Target: minor capsid protein from Bacillota (the sequence may cover only one of its domains): MDLIDRLCEALNTVPDLPTRVRIGYMQADDSIGLYPLPGSSVIDQDWAGNQTKRINYEIAIRTKDQELANDSLWKISNFLEQLNDIESKNDSFQFDEIEQTGLPSVSEQDTQGYSVYMLDFFVDVVTNIKK

Starting design, a 91-residue minibinder: SNNYNVRVLKRPMPPSDEAALDKVAPDILADFLNGVNRGEKKITVTKTVDGYTITVVLDVDARTAITEITDPNGNVHTYEEPAKVRRLPPR

Computed backbone of the complex, before any changes:
């Protein structure tokens, strides 16, 4: 399922982010990571036997610049709110919906001045099980 | 013209009603798809199976399917299920 790849590509169309969004954990310097969270599950079934799967994601921004991080998270948040489709390149899923699951959160500043700013969301996708 | 996808999400119902509905659900979905392709916003489909009468109204704007099941004894149960109609990208 190529959902995270298509999502990462879409996020990299957001202008004026401090770094590229990368799949995986953040790097040791200024970075933006996109990765799945635990708790993804099948949340629904339709009359045709297709399942709706909820995939939990987090976007994390590691930086010393709190104002830049806040501005970047708001840009990403607005982008996700306007996102109404994510198209698979290999027909492995159909997009259903996307929703942010909480307010942005921040870790305490480390000894080098970095903080991590996090935004959680889910993407619901439809998958055909009987393949 | 464009392709559509029509989904009705399952909600809990008594096993006998569910079993009857499952037998006709593919035919009902096909009829809904045909109605959506014609531009209809409310589509009513009635099927009979094993002495059951099953009537479903898809309301595209309300995003609901309202199902009325009359069992072989004449008992009537009504269900409301979410429905989703999505226009598929052209190829």
């Amino acid at each position: 399922m190529d959902l995270i790849d298509r999502l990462c590509e879409a996020l990299n169309t957001v202008p004026d982010l401090p770094t590229r969004v990368r799949i995986g954990y953040m790097q040791a310097d200024d970075s933006i990571g996109l990765y799945p969270l635990p708790g993804s599950s099948v949340i629904d079934q339709d009359w045709a036997g297709n399942q709706t799967k909820r995939i939990n994601y987090e976007i994390a921004i590691r930086t010393k610049d709190q104002e830049l991080a806040n501005d970047s998270l708001w840009k990403i948040s607005n982008f996700l709110e306007q996102l109404n489709d994510i198209e698979s390149k290999n027909d492995s899923f159909q997009f259903d919906e996307i929703e942010q699951t909480g307010l942005p959160s921040v870790s305490e500043q480390d000894t080098q001045g970095y903080s991590v700013y996090m935004l959680d969301f889910f993407v619901d996708v439809v998958t055909n099980i009987k393949k | 013209s464009n392709n559509y996808n029509v989904r009705v999400l399952k909600r809990p119902m008594p096993p006998s009603d569910e079993a009857a509905l499952d037998k006709v659900a593919p035919d009902i979905l096909a009829d809904f798809l045909n109605g959506v392709n014609r531009g209809e916003k409310k589509i009513t489909v009635t099927k009979t199976v094993d002495g059951y009468t099953i009537t479903v109204v898809l309301d595209v704007d309300a995003r609901t399917a309202i199902t009325e099941i009359t069992d072989p004894n004449g008992n009537v149960h009504t269900y409301e299920e979410p429905a989703k109609v999505r226009r598929l990208p052209p190829r």

The structures and the rankings below all come from computation; none of the binding was measured.

### Variant 1: glutamate in place of Val8

Val8 sits on the binder's first strand. In the starting design, the first incumbent, its backbone hydrogen-bonded with the backbone of the target's Trp47, and its side chain rested against the same tryptophan. The mutation put a longer, negatively charged side chain there.

The variant ranked far worse, so the starting design remained the incumbent. The model gave no reliable placement for Glu8, so its contacts cannot be read. A likely reason is that a charged group is a poor replacement for a nonpolar one against the largely nonpolar surface of Trp47.

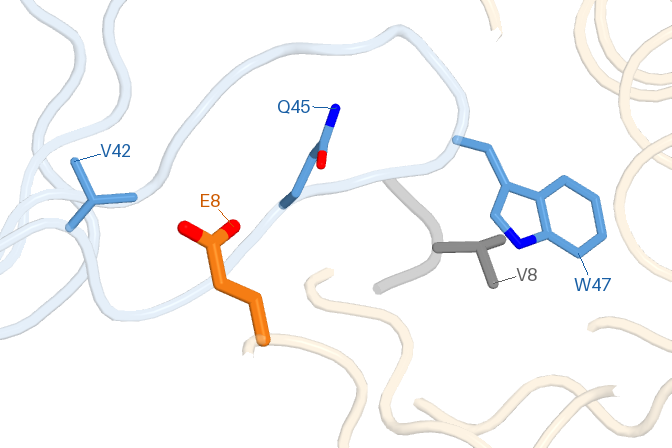
Glutamate in place of Val8, laid onto the earlier design's pose, with the old side chain in gray, the new one in orange and target residues Val42, Gln45 and Trp47 in blue. The close-ups each come from a single predicted structure, whose polar contacts are dashed; the text goes by what most predictions agree on, which may be fewer bonds.

### Variant 2: lysine in place of Ala25

Ala25 lies on the binder's first helix, where its small side chain touched the target's Trp47. Lysine is much longer, with a flexible hydrocarbon chain ending in a positive charge.

This mutation was expected to enhance affinity, and the variant became the new incumbent. Lys25 still lay against Trp47, and the binder's Lys10, in a loop, gained a contact with the target's Gln45. The hydrocarbon part of lysine probably offers Trp47 more surface than alanine's single methyl group, though the change at Lys10 may also have contributed.

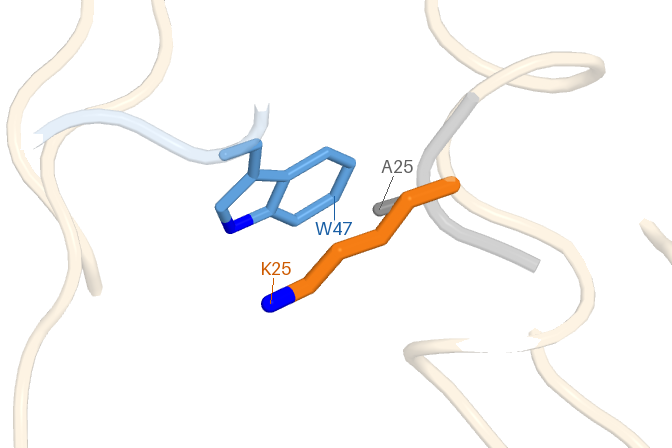
Lysine in place of Ala25, shown with target residue Trp47.

### Variant 3: isoleucine in place of Arg86

Arg86 is on the binder's last strand. In the incumbent its side chain hydrogen-bonded to the backbone of the target's Asn84 and Phe95, formed a salt bridge with Asp85 and lay against Phe95. Isoleucine is nonpolar and can do none of the polar work.

The variant ranked worse, and the incumbent was kept. Ile86 was left touching only the target's Gln94. The loss of charge and hydrogen bonding next to an acidic, polar stretch of the target probably accounts for the predicted drop.

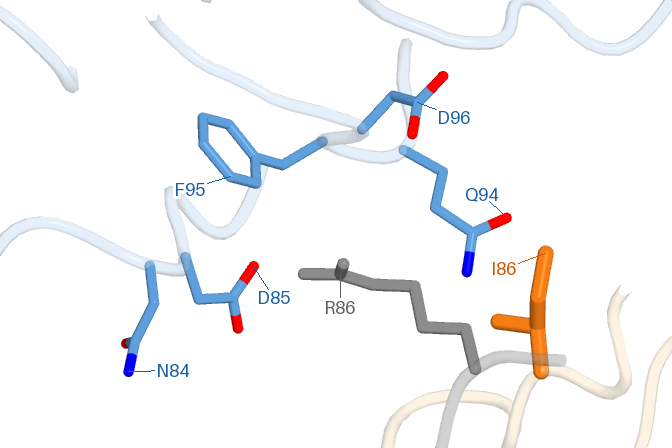
Isoleucine in place of Arg86, shown with target residues Asn84, Asp85, Gln94, Phe95 and Asp96.

### Variant 4: asparagine in place of Glu81

Glu81, also on the last strand, hydrogen-bonded to the target's Trp47 and lay against it. Asparagine is shorter and uncharged, but still polar.

The predicted ranking was about level with the incumbent's, which was not replaced. Asn81 made only marginal contact with Trp47. Elsewhere, the binder's Leu29 picked up a contact with the target's Ala48 while Ile28 lost its contact with Trp47. The shorter side chain probably explains the weaker reach, yet the near-tie suggests that the Glu81 contact counted for little in the prediction.

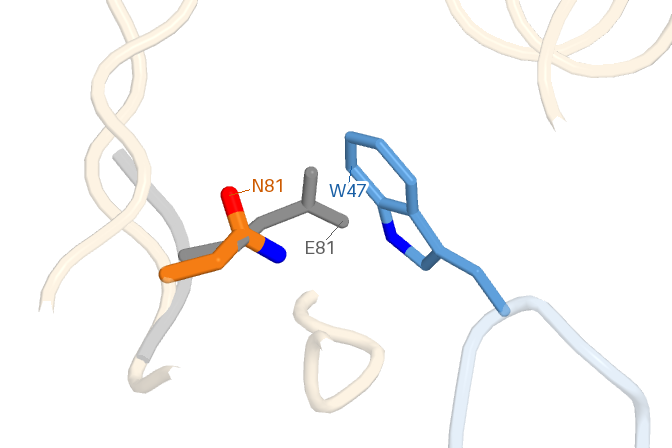
Asparagine in place of Glu81, shown with target residue Trp47.

### Variant 5: threonine in place of Val8

The next mutation returned to Val8, still paired through its backbone with the target's Trp47 and touching it with its side chain. Threonine is close to valine in size and shape, but carries a hydroxyl group where valine has a methyl.

Affinity was expected to be reduced by a large margin, and the incumbent stood. As with glutamate, the new residue had no dependable modelled position. Since threonine nearly matches valine in size, the added polarity is the likelier problem, and that reading fits both replacements tried here.

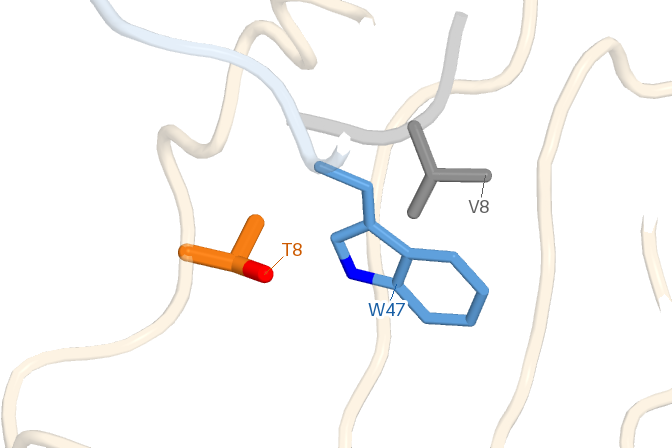
Threonine in place of Val8, laid onto the earlier design's pose, with target residue Trp47.

### Variant 6: lysine in place of Arg11

Arg11 is in the loop after the first strand, where it formed a salt bridge with the target's Asp44. Lysine keeps the positive charge but has a different end group.

The variant ranked far worse and was dropped. The binder shifted in the model, Lys11 held no lasting contact with the target, and neighboring Lys10 lost its side-chain contacts with Gln45, Asp46 and Trp47. Positive charge alone evidently did not preserve the modelled salt bridge; the contacts do not show why lysine failed to hold it.

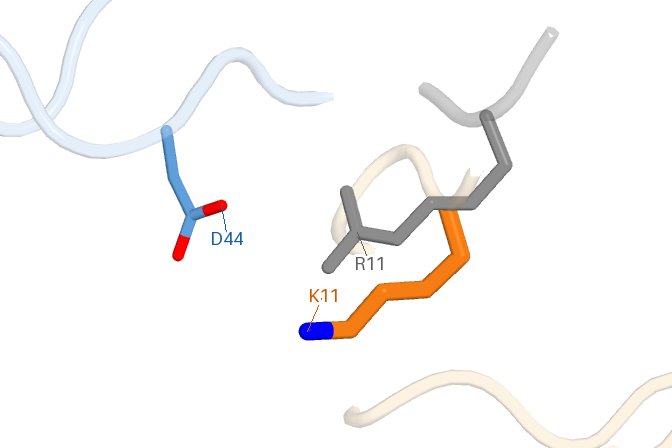
Lysine in place of Arg11, shown with target residue Asp44.

### Variant 7: leucine in place of Arg11

Here the same arginine, with its salt bridge to the target's Asp44, gave way to a nonpolar side chain.

Again the predicted ranking fell far below the incumbent's, which was retained. Leu11 found no steady partner on the target, and Lys10 once more lost its contacts with Gln45, Asp46 and Trp47. Leucine has no charge to offer an aspartate, which probably explains the lost salt bridge.

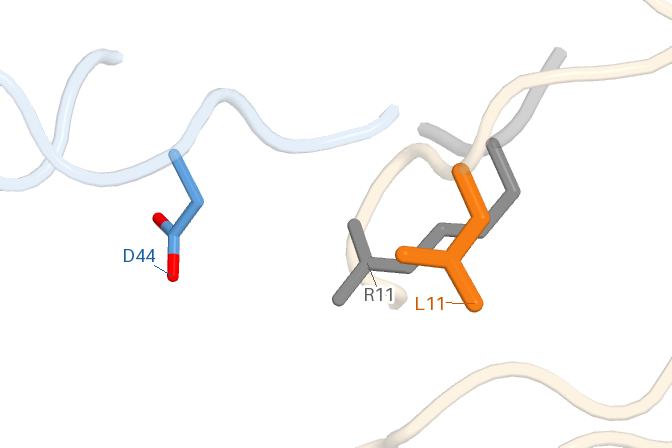
Leucine in place of Arg11, shown with target residue Asp44.

### Variant 8: lysine in place of Leu9

Leu9, on the first strand between Val8 and Lys10, lay against two acidic target residues, Asp44 and Asp46. Lysine brought a positive charge close to both.

On charge alone this might look attractive, but the variant ranked far worse and the incumbent was unchanged. No trustworthy position emerged for Lys9, so any new contacts remain unknown. One possible reading is that this position depends on a nonpolar side chain, and that nearby acidic residues do not make up for losing it.

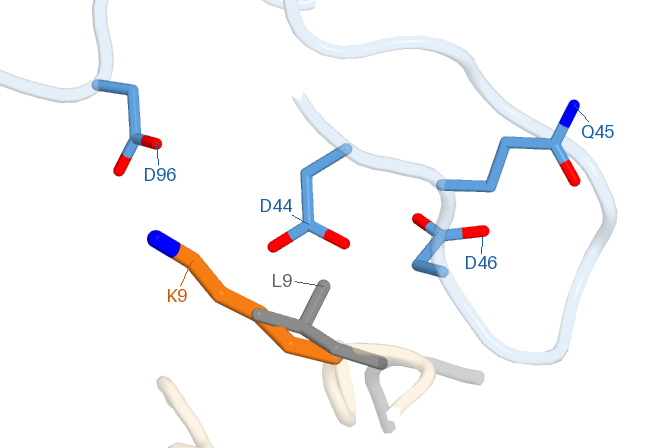
Lysine in place of Leu9, shown with target residues Asp44, Gln45, Asp46 and Asp96.

### Variant 9: methionine in place of Arg11

Arg11 and its salt bridge with the target's Asp44 were tested again, this time with methionine, which is long and flexible but uncharged.

The variant ranked worse, though the drop was smaller than with lysine or leucine, and it was not carried forward. Met11 had no stable contact with the target, and Lys10 lost its contacts with Gln45, Asp46 and Trp47. As with leucine, the missing charge is the probable reason that the salt bridge disappeared.

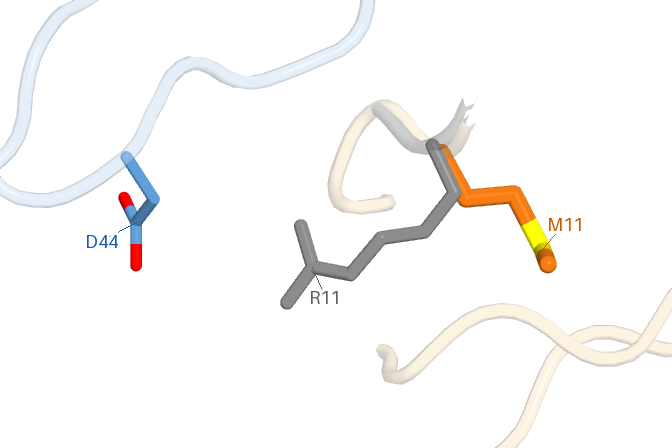
Methionine in place of Arg11, shown with target residue Asp44.

### Variant 10: aspartate in place of Glu81

Glu81 still hydrogen-bonded to the target's Trp47 and lay against it. Aspartate keeps the negative charge on a shorter side chain.

No meaningful change in affinity was expected, and the incumbent held its place. Asp81 only grazed Trp47. Lys10 lost contacts with Asp46 and Trp47, and Ile28 lost its own with Trp47, while the binder's Arg91 gained a salt bridge with the target's Asp91. The shorter side chain probably reduced the contact, as with asparagine, and the new salt bridge may have offset some of the losses.

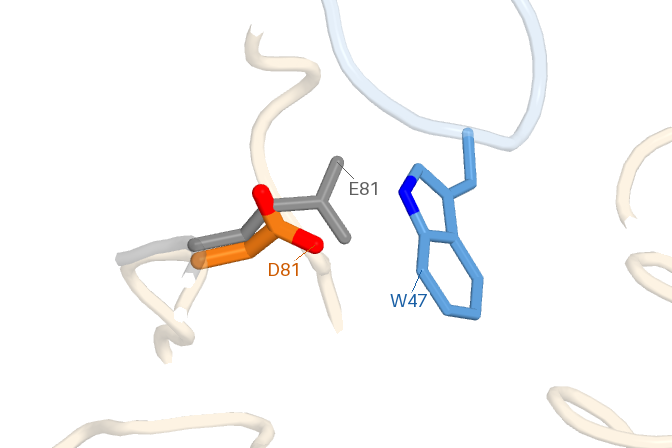
Aspartate in place of Glu81, shown with target residue Trp47.

### Variant 11: glutamine in place of Arg7

Arg7, on the first strand, formed a salt bridge with the target's Asp46, hydrogen-bonded to Thr52 and lay against Asp46 and Val126. Glutamine is polar but shorter and uncharged.

The variant ranked about the same as the incumbent, which stayed in place. Gln7 kept a hydrogen bond and close contact with Asp46, but lost Thr52 and Val126. Arg86 exchanged its salt bridge with Asp85 for one with Asp96 and lost its hydrogen bond to the backbone of Asn84, and Arg91 gained a salt bridge with the target's Asp91. The retained hydrogen bond and the new salt bridges may have balanced the losses.

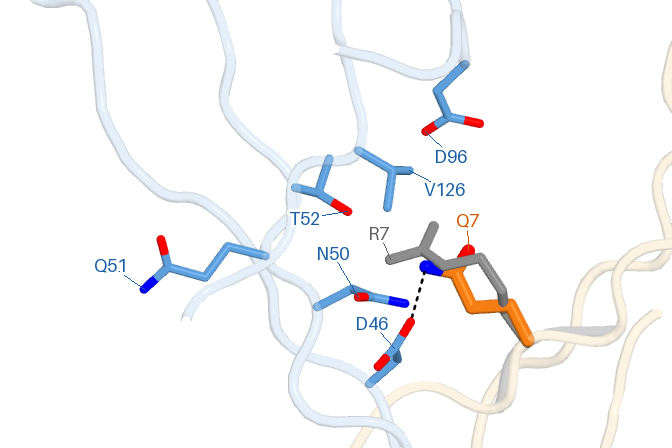
Glutamine in place of Arg7, shown with target residues Asp46, Asn50, Gln51, Thr52, Asp96 and Val126.

### Variant 12: serine in place of Ala30

Ala30 is on the first helix and had no steady contact with the target. Serine is similarly small, with a hydroxyl group added.

The two designs were predicted to be nearly equal, and the incumbent was retained. Ser30 did not contact the target either. A small change away from the interface would be expected to matter little.

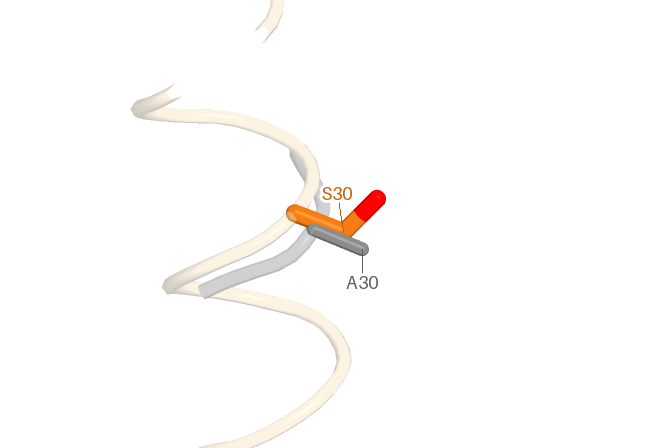
Serine in place of Ala30, with no target residue close enough to be drawn.

### Variant 13: alanine in place of Leu21

Leu21, on the first helix, lay against the target's Trp47. Alanine is also nonpolar but much smaller.

The variant ranked far worse, leaving the incumbent in place. The model did not settle on a credible arrangement around Ala21. Because alanine keeps the nonpolar character, the loss of side-chain bulk beside Trp47 is the likely cause.

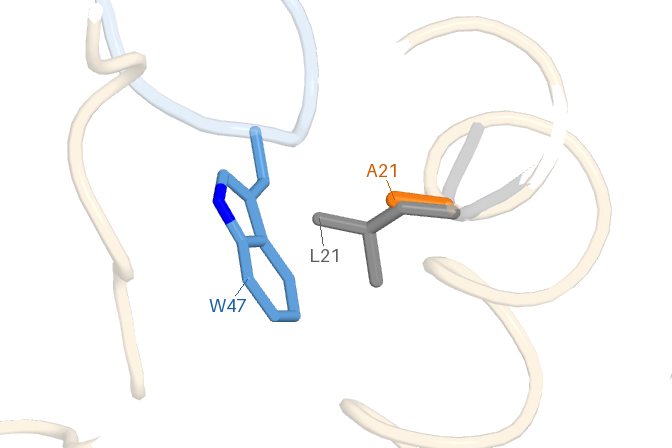
Alanine in place of Leu21, laid onto the earlier design's pose, with target residue Trp47.

### Variant 14: phenylalanine in place of Leu9

Leu9 still lay against the target's Asp44 and Asp46. Phenylalanine is also nonpolar, but larger and aromatic.

The variant ranked better and became the incumbent, now carrying both Lys25 and Phe9. Phe9 touched the same two aspartates. Elsewhere, Lys84 gained a salt bridge with Glu97, Pro89 a contact with Asp85, and Arg91 a contact with Glu87. The larger nonpolar side chain may have helped, but the gains farther away prevent a firm assignment of the benefit.

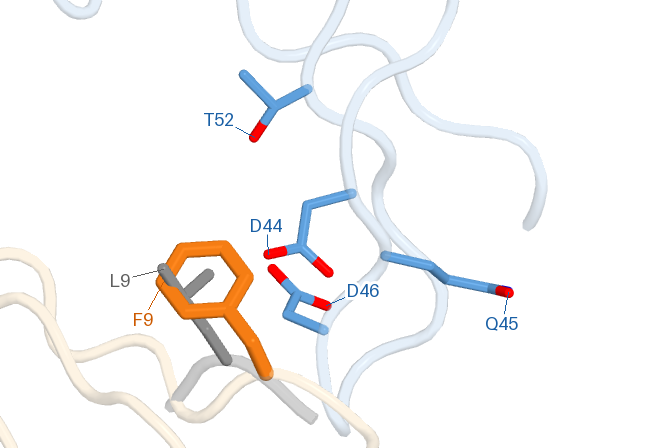
Phenylalanine in place of Leu9, shown with target residues Asp44, Gln45, Asp46 and Thr52.

### Variant 15: arginine in place of Lys25

Lys25, introduced earlier on the first helix, lay against the target's Trp47. Arginine is also long and positively charged.

It ranked level with the incumbent, so Lys25 was kept. Arg25 maintained the contact with Trp47, while Lys10 lost Gln45 and Arg86 lost its hydrogen bond to the backbone of Phe95. The similar length and charge of the two side chains probably explain the similar ranking.

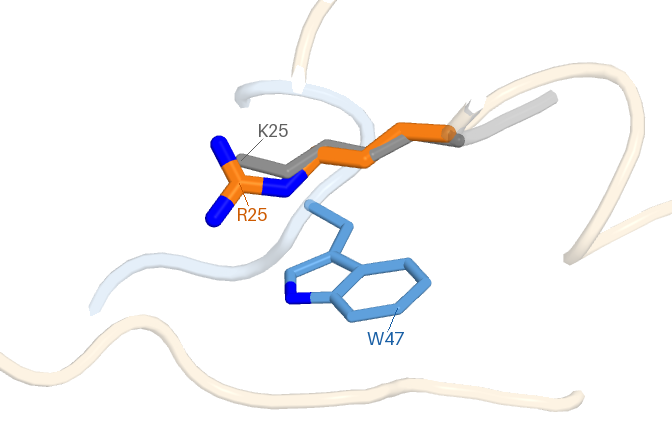
Arginine in place of Lys25, shown with target residue Trp47.

### Variant 16: lysine in place of Arg11, alongside Phe9

The earlier mutation at Arg11 was repeated in the new incumbent, where the arginine still formed its salt bridge with the target's Asp44.

Affinity was again expected to be reduced sharply, and the incumbent was kept. Lys11 made no steady contact with the target. Phe9 therefore did not rescue the substitution, and positive charge without arginine's particular side chain again appeared insufficient.

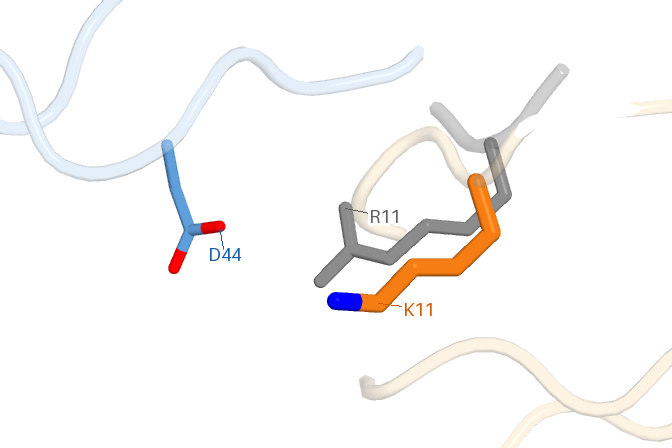
Lysine in place of Arg11 in the design carrying Phe9, shown with target residue Asp44.

### The final design

The best design overall was the one with Lys25 and Phe9, which was predicted to rank better than the start: SNNYNVRVFKRPMPPSDEAALDKVKPDILADFLNGVNRGEKKITVTKTVDGYTITVVLDVDARTAITEITDPNGNVHTYEEPAKVRRLPPR

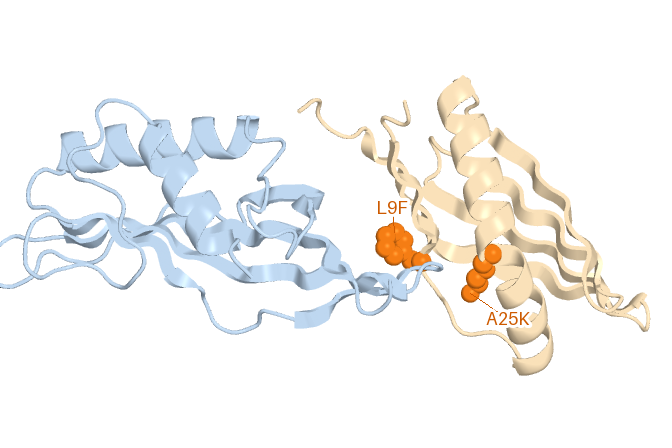
The whole final complex, with the target in pale blue, the binder in pale orange and the side chains that differ from the start as orange spheres.

### What this target wants from a binder

The predictions favor a nonpolar cluster around the target's Trp47. Val8 should stay nonpolar, since both glutamate and threonine ranked far worse, and Leu21 should keep its bulk. Ile28, Leu29 and Val56 also touch Trp47 in the final model, but were never varied. At position 25, a long, positively charged side chain is favored over alanine, with lysine and arginine about equal.

Near Asp44 and Asp46, position 9 favors a large nonpolar side chain: phenylalanine ranked above leucine, and lysine far below it. Position 11 favors arginine specifically; lysine, leucine and methionine all lost the salt bridge with Asp44.

Along the acidic edge, Arg86 is better kept than replaced by isoleucine. Lys84 and Arg91 also form salt bridges there in the final model, though neither was tested directly. Positions 7, 30 and 81 tolerated the changes tried, so they offer some freedom.

The main things to avoid are polar groups at position 8, lost bulk at position 21, and the assumption that any positive charge will do near an aspartate.